Nanobody design against an HTH luxR-type domain-containing protein

The target is an HTH luxR-type domain-containing protein from unclassified Candidatus Gastranaerophilales.

Target sequence: MLGHEITNVKRENSKSILTGRELEYLSLASIGCENKMIGTILTVSKATVKKTFETVFVKLHARNRAHAVTIAFVHNILSEEIIRNITDKYSEKLQKYFYQD

Starting nanobody, numbered sequentially along the chain: QVQLQESGGGLVQAGGSLRLSCATSTHLSSRYTVAWFRQAPGKEREFVAVLKLIYLITDYANSVKNRFTISRDNAKNTVYLQMNSLKPEDTAVYYCAAVEGDDDDYGPEYFDNWGQGTQVTVSS

In silico complex, binder last:
Amino acid sequence: MLGHEITNVKRENSKSILTGRELEYLSLASIGCENKMIGTILTVSKATVKKTFETVFVKLHARNRAHAVTIAFVHNILSEEIIRNITDKYSEKLQKYFYQD
Amino acid sequence: QVQLQESGGGLVQAGGSLRLSCATSTHLSSRYTVAWFRQAPGKEREFVAVLKLIYLITDYANSVKNRFTISRDNAKNTVYLQMNSLKPEDTAVYYCAAVEGDDDDYGPEYFDNWGQGTQVTVSS
Repeated sequence: MLGHEITNVKRENSKSILTGRELEYLSLASIGCENKMIGTILTVSKATVKKTFETVFVKLHARNRAHAVTIAFVHNILSEEIIRNITDKYSEKLQKYFYQD
Repeated sequence: QVQLQESGGGLVQAGGSLRLSCATSTHLSSRYTVAWFRQAPGKEREFVAVLKLIYLITDYANSVKNRFTISRDNAKNTVYLQMNSLKPEDTAVYYCAAVEGDDDDYGPEYFDNWGQGTQVTVSS
């Protein structure tokens, strides 16, 4: 069973395993955002954040958030470029949380 | 408006390969979606492949899956369509298209910037 958790992620070459929205959640988590902050940035409830991560963990065969981030990087589902694109999309809200004027 | 120009079309034998290029007049921000469409004589323009630049997510028409690959060279403002294992039914004018957005609708009416097309002819 453990082999399926890691090796099955990289079989598809025509369609991404995660949706764009799911990548937004995972990218924000990867830079240290907690569920409350993710909900504020993405304008969704904390319940939605939790449910979305549960879906992401199933899709990646991940046991937790750290495992999900690692799987996504190892299989090029997540990358430095994707994280930069997403943080740029939400840069104003992220600046408010990290760099208040 | 972003200007798009396709190149790389031509005549190729079945089973062969071609790489199409879509040059953009300016750097496309990550908010853009770029797609390839094709139109055979007497048929409607049909979706081939899409690249959502913000997520680097790609998607393909079922007829070209595992044969075609869309990609991007960020340094050259160019999007590519690598076409392998070409078949006579791939014969068409291929169009590059772009829109600012990340919607999941890949209909041609969703795109507001189009190239002039490049002819691909696959002989049997």

All structures and effects on binding described here come from computation, not from experiment.

Round 1. The binder receives K52Q in CDR2 and D105N in CDR3, where neither original residue holds a stable contact with the target. Predicted consequence of the pair: strengthened binding. Q52 and N105 make no lasting contact either, so the interface does not explain the gain, and neither edit can be credited alone. Both carry forward into the current lead.

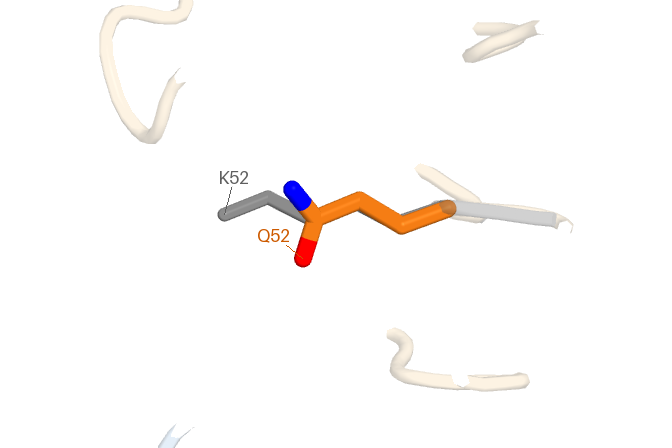
The K52Q site, with no target residue near enough to draw; close-ups show the old side chain in gray, the new one in orange and target residues in blue. The close-ups each come from a single predicted structure, whose polar contacts are dashed; the text counts only contacts that most of the models share.

Round 2. I57L changes a CDR2 residue that rests against target S16 and L23. All told, the variant is predicted to bind about as well as the current lead. L57 keeps both contacts, although binder Y55 loses touch with target L23. Similar size and hydrophobicity probably make the two isomers interchangeable here. I57 stays.

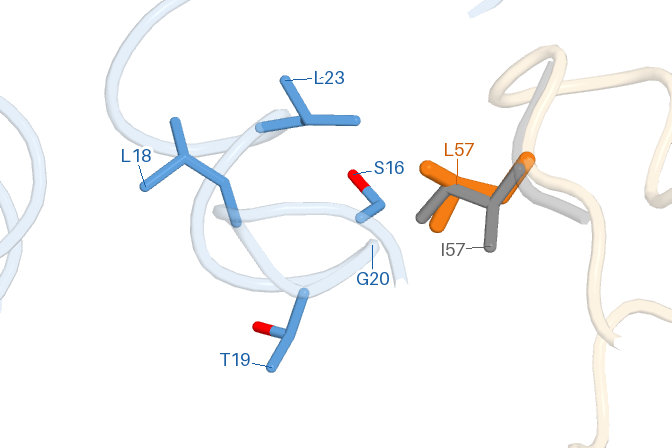
I57L beside target S16, L18, T19, G20 and L23.

Round 3. G101S adds a side chain to a CDR3 position that does not engage the target. The effect on predicted binding is favorable. S101 makes no lasting contact, and the only new feature, binder R31 approaching the like-charged target K89, would hardly help. Serine may restrict a flexible loop, but the contacts do not establish a cause. G101S joins the current lead.

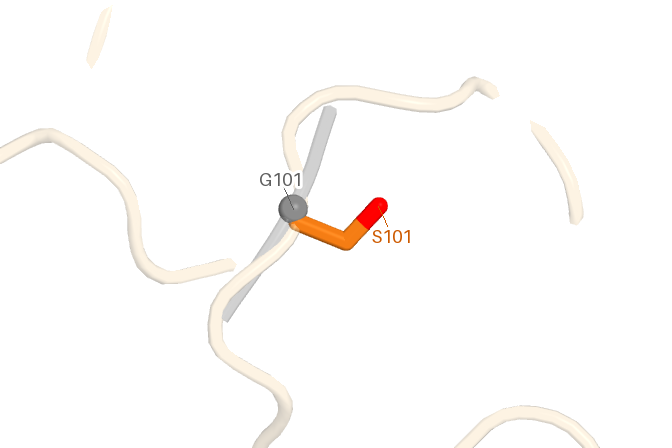
The G101S site, with the old binder overlaid on the new pose and no target residue close enough to draw.

Round 4. L53Y and Y55D are made together in CDR2. The backbone of L53 hydrogen-bonds to target N85, while Y55 lies against target G20, L23, E24 and I86 and hydrogen-bonds to E24. Predicted target engagement is greatly reduced relative to the current lead. The variant cannot be placed reliably on the target. Aspartate would remove the ring and bring negative charge toward E24, a plausible cause, though the bulkier Y53 may contribute. Neither edit is kept.

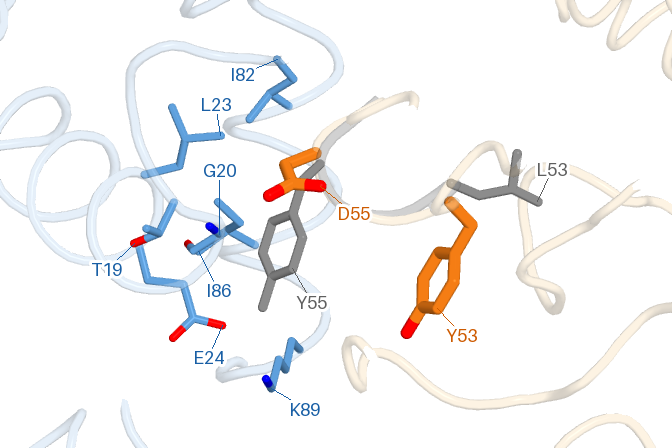
Y55D and L53Y overlaid on the earlier pose, near target G20, L23, E24, I82, I86 and K89.

Round 5. I54V and D59L both fall in CDR2. I54 touches target N85, I86 and K89 and hydrogen-bonds to N85 through its backbone, whereas D59 only grazes target K15. Expected consequence: weakened binding. The binder shifts, with V54 keeping only the N85 interactions and L59 meeting target K10. Binder I57 loses target L23, and framework R72 loses a salt bridge to target E81. Valine may be too short to fill the site, but its effect cannot be separated from that of D59L. Both are dropped.

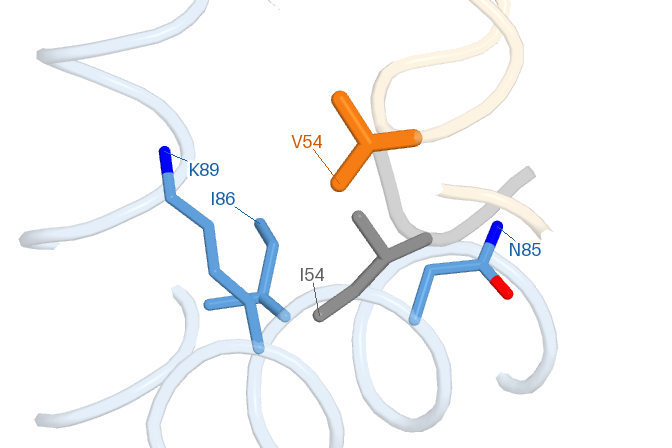
I54V beside target N85, I86 and K89.

Round 6. Y55L, made alone, replaces the binder tyrosine that covers target G20, L23, E24 and I86 and hydrogen-bonds to E24. All told, the variant is predicted to bind far more weakly. No credible binding arrangement emerges. Leucine is hydrophobic but lacks the reach, flat ring and hydroxyl of tyrosine, which suggests that this site needs more than a nonpolar side chain. Y55 stays.

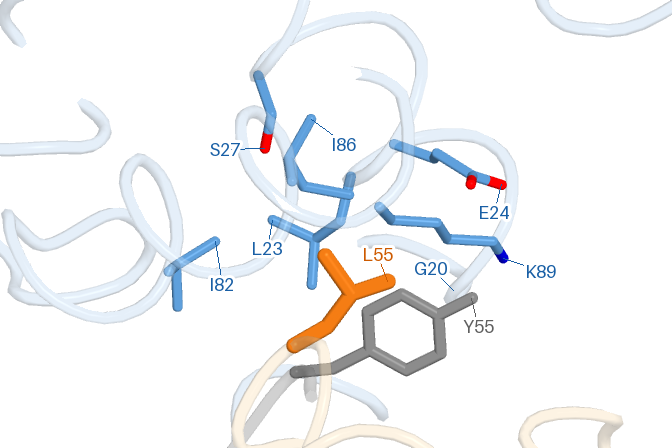
Y55L among target G20, L23, E24, S27, I82, I86 and K89.

Round 7. L56N and I57R make two hydrophobic CDR2 positions polar. L56 sits against target E81 and I82, and I57 against target S16 and L23. The computed effect on binding is detrimental. N56 touches only I82, and the salt bridge from binder R72 to target E81 disappears. R57 keeps the old contacts, adds target T19 and hydrogen-bonds to the backbone of target L18. The cost may therefore lie in putting a small amide against the nonpolar I82, though the pair does not prove it. Neither edit is kept.

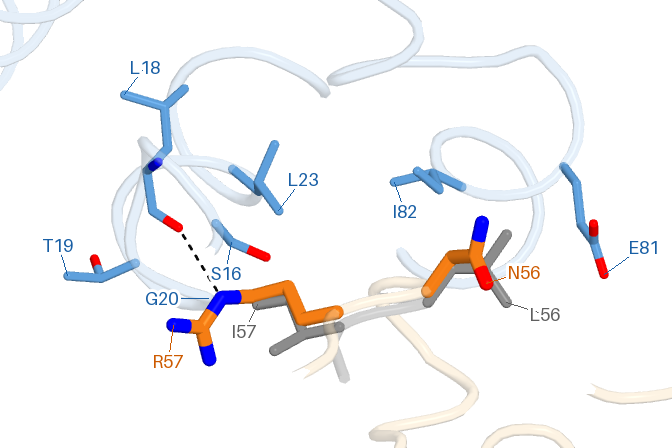
I57R and L56N with target S16, L18, T19, L23, E81 and I82.

Round 8. S30Y in CDR1 is paired with Y110R in CDR3. S30 touches target N85, and Y110 has no stable contact. Predicted target engagement improves on the current lead. Y30 lies against target N85 and D88 and hydrogen-bonds to both D88 and the backbone of target K89. Binder R31 also leaves the vicinity of K89, while R110 makes no lasting contact. The longer reach and hydroxyl of tyrosine offer the likeliest explanation, although an indirect effect of Y110R remains possible. Both edits enter the current lead.

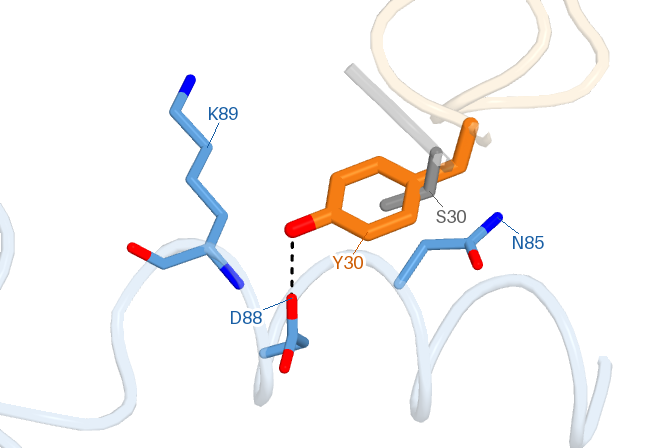
S30Y beside target N85, D88 and K89.

Round 9. D59W in CDR2 accompanies D102K in CDR3. D59 now has no stable contact, while D102 forms a salt bridge with target K89 and sits near the like-charged target E24. Predicted consequence: greatly weakened binding. The pose moves, W59 meets target K10 and S14, binder Y60 picks up target K15, and K102 engages nothing. Any relief of repulsion from E24 seems outweighed by the lost salt bridge, the displacement by a bulky tryptophan, or both. The pair is discarded.

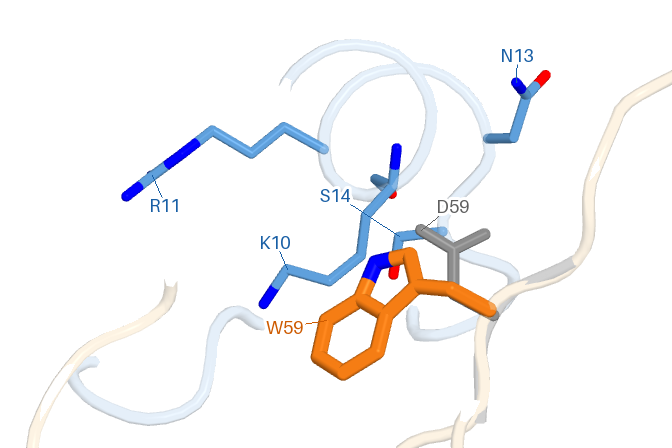
D59W with target K10, R11, N13 and S14, the old binder overlaid on the new pose.

Round 10. I54R changes the CDR2 residue that rests against target K89 and hydrogen-bonds to target N85 through its backbone. All told, the variant is expected to bind much more weakly. It finds no dependable position on the target. Arginine probably crowds a site suited to a compact nonpolar group while placing positive charge beside K89. I54 stays.

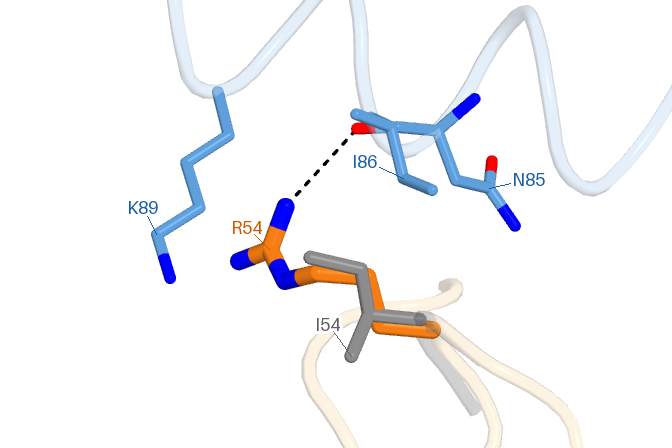
I54R beside target N85, I86 and K89.

Round 11. R31K alters a CDR1 residue that, in the current lead, forms a salt bridge with target D88. The effect on predicted binding is about neutral. K31 keeps the charge but holds no stable contact, so this particular bridge appears to contribute little, as is common for ion pairs exposed to solvent. R31 stays.

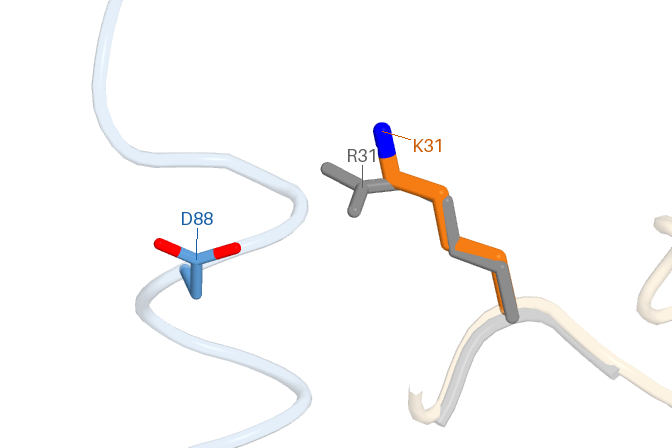
R31K near target D88.

Round 12. Y30N in CDR1 is combined with D59E in CDR2. Y30 touches target N85 and D88 and hydrogen-bonds to D88 and the K89 backbone, while D59 is unengaged. Modelled target engagement falls relative to the current lead. N30 touches and hydrogen-bonds to N85 but loses the other interactions. E59 brushes target S14, and binder R31 comes against target K89. Asparagine is probably too short to stand in for tyrosine, though D59E may share the cost. Both are dropped.

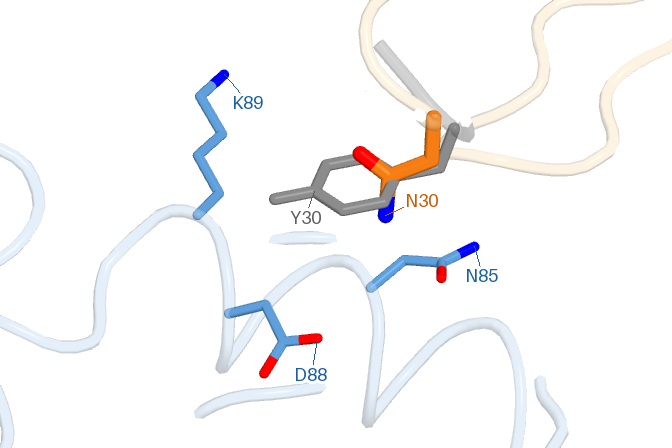
Y30N beside target N85, D88 and K89.

Round 13. Y30W and Y55R replace two binder tyrosines, the first hydrogen-bonded to target D88 and the K89 backbone, the second seated against target G20, L23, E24 and I86. Predicted consequence: sharply weakened binding. No trustworthy complex is obtained. Arginine could in principle pair with E24, but it is a poor substitute for a ring on nonpolar surface, and tryptophan lacks the hydroxyl of Y30. Given round 6, losing Y55 could be enough, so this says little about W30. Both tyrosines stay.

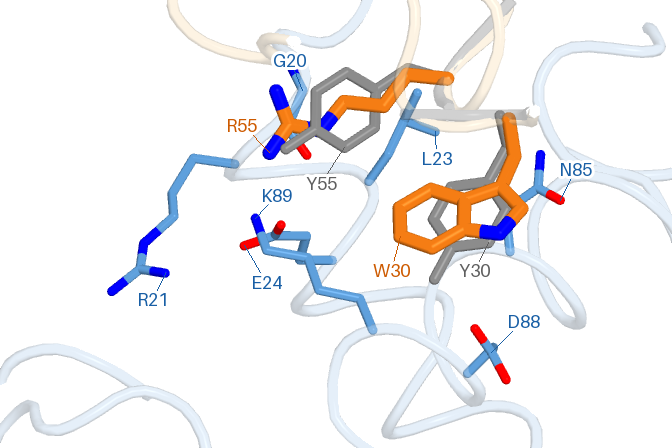
Y55R and Y30W overlaid on the earlier pose, near target G20, L23, E24, N85, D88 and K89.

Round 14. Y30F removes the hydroxyl from the binder residue that hydrogen-bonds to target D88 and K89, and I57F enlarges the one touching target S16, T19 and L23. All told, the variant is predicted to bind far more weakly. F30 still lies against target N85 and D88 but forms neither hydrogen bond. F57 retains only S16, and new backbone hydrogen bonding between binder T58 and S16 does not compensate. The missing hydroxyl and an ill-fitting ring at 57 may both matter. Neither edit is kept.

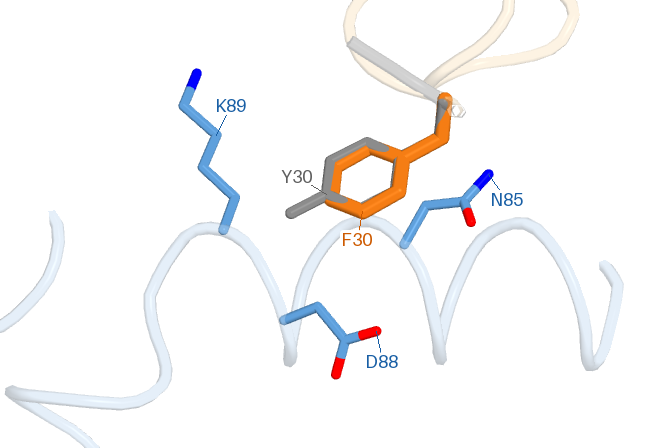
Y30F beside target N85, D88 and K89.

Round 15. R31V in CDR1 is made with L56Q in CDR2. R31 pairs with target D88, and L56 touches target I82. The predicted effect on binding is unfavorable. V31 makes no lasting contact. Q56 touches target E81 and I82 and hydrogen-bonds to E81, but binder R72 loses its salt bridge to that glutamate. The same bridge vanishes in round 7, hinting that an amide at 56 disturbs this patch, although losing the charge at 31 may also count. Both are dropped.

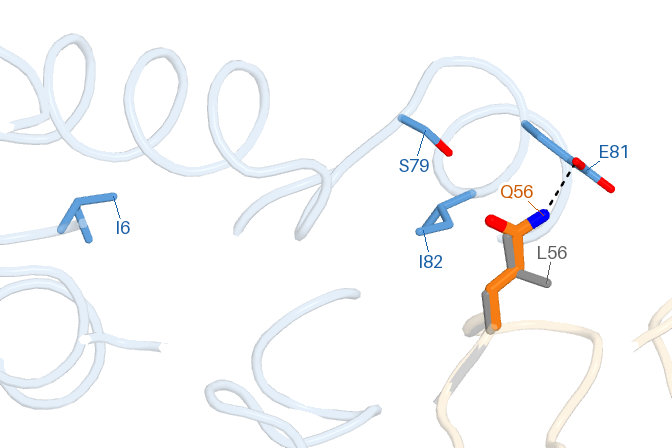
L56Q with target I6, S79, E81 and I82.

Round 16. R31F and D59L replace two charged binder residues with hydrophobic ones. R31 bridges to target D88, while D59 has no stable partner. Predicted target engagement is far below that of the current lead. The binder's placement becomes too uncertain to read contacts from, and the old contacts hardly explain so large a loss. D59L also appears in the weaker variant of round 5, but is never tested alone. The pair is discarded.

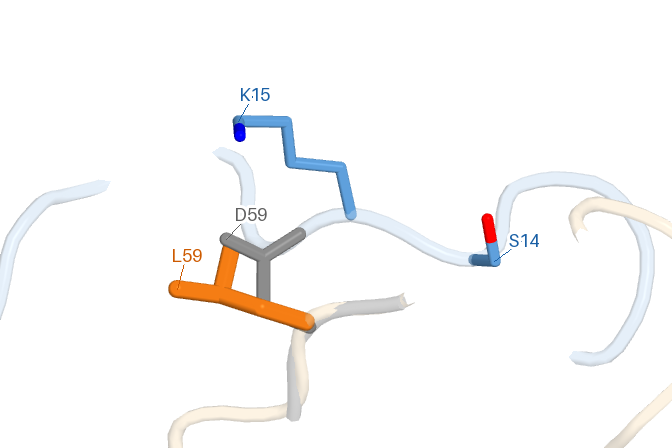
D59L overlaid on the earlier pose, near target S14 and K15.

Round 17. I57R and T58A change neighboring CDR2 residues. I57 contacts target S16, T19 and L23, and T58 skims target S14, K15 and S16. Predicted consequence: essentially preserved binding. R57 touches T19 and again hydrogen-bonds to the backbone of target L18, while A58 just reaches K15. That bond may offset the lost packing, and the tolerance of R57 here points toward L56N as the liability in round 7. The current lead is unchanged.

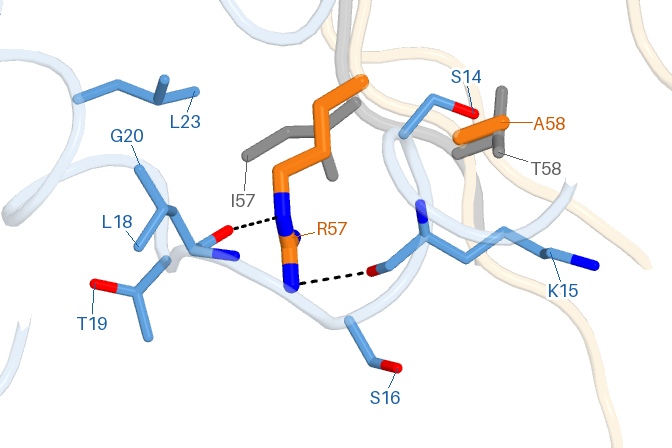
I57R and T58A with target S14, K15, S16, L18, T19 and L23.

The best design overall is the round 8 lead, carrying S30Y, K52Q, G101S, D105N and Y110R. It is predicted to bind far better than the starting nanobody, with a confidently modelled interface.

Final sequence: QVQLQESGGGLVQAGGSLRLSCATSTHLSYRYTVAWFRQAPGKEREFVAVLQLIYLITDYANSVKNRFTISRDNAKNTVYLQMNSLKPEDTAVYYCAAVESDDDNYGPERFDNWGQGTQVTVSS

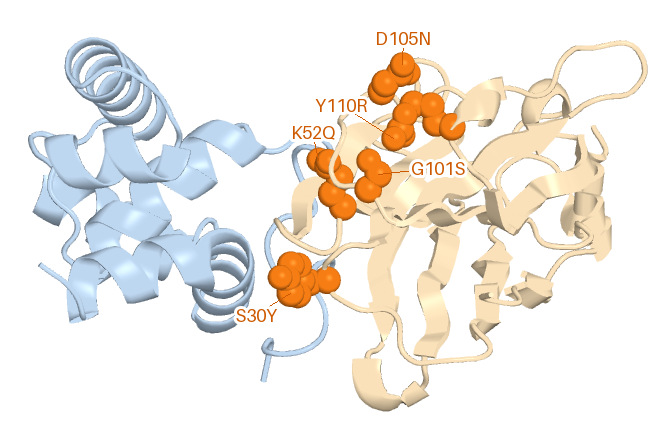
The final complex, with the target in pale blue, the binder in pale orange and side chains that differ from the start as orange spheres.

The predictions favor a binder centered on CDR2. Binder position 55 calls for tyrosine, covering target G20, L23 and I86 and hydrogen-bonding to E24. Position 54 favors isoleucine against target K89, with the backbone at 53 and 54 bonding to target N85. Leucine at 56 suits target I82, alongside the salt bridge from binder R72 to target E81. Position 57 is more permissive, accepting isoleucine, leucine or, together with T58A, arginine.

Outside CDR2, the predictions favor tyrosine at binder position 30, reaching target D88 and the K89 backbone, and aspartate at 102, paired with K89. Arginine and lysine serve about equally at 31. Binder Q52, S101, N105 and R110 are worth retaining, although they make no stable contacts and only S101 is tested alone.

The clearest things to avoid are replacing binder Y55 and putting arginine at 54. Amides at 56, phenylalanine at 57, hydrophobic residues at 31, lysine at 102 and replacements of Y30 or D59 all accompany weaker predicted binding, but only in paired edits, so their individual costs remain uncertain.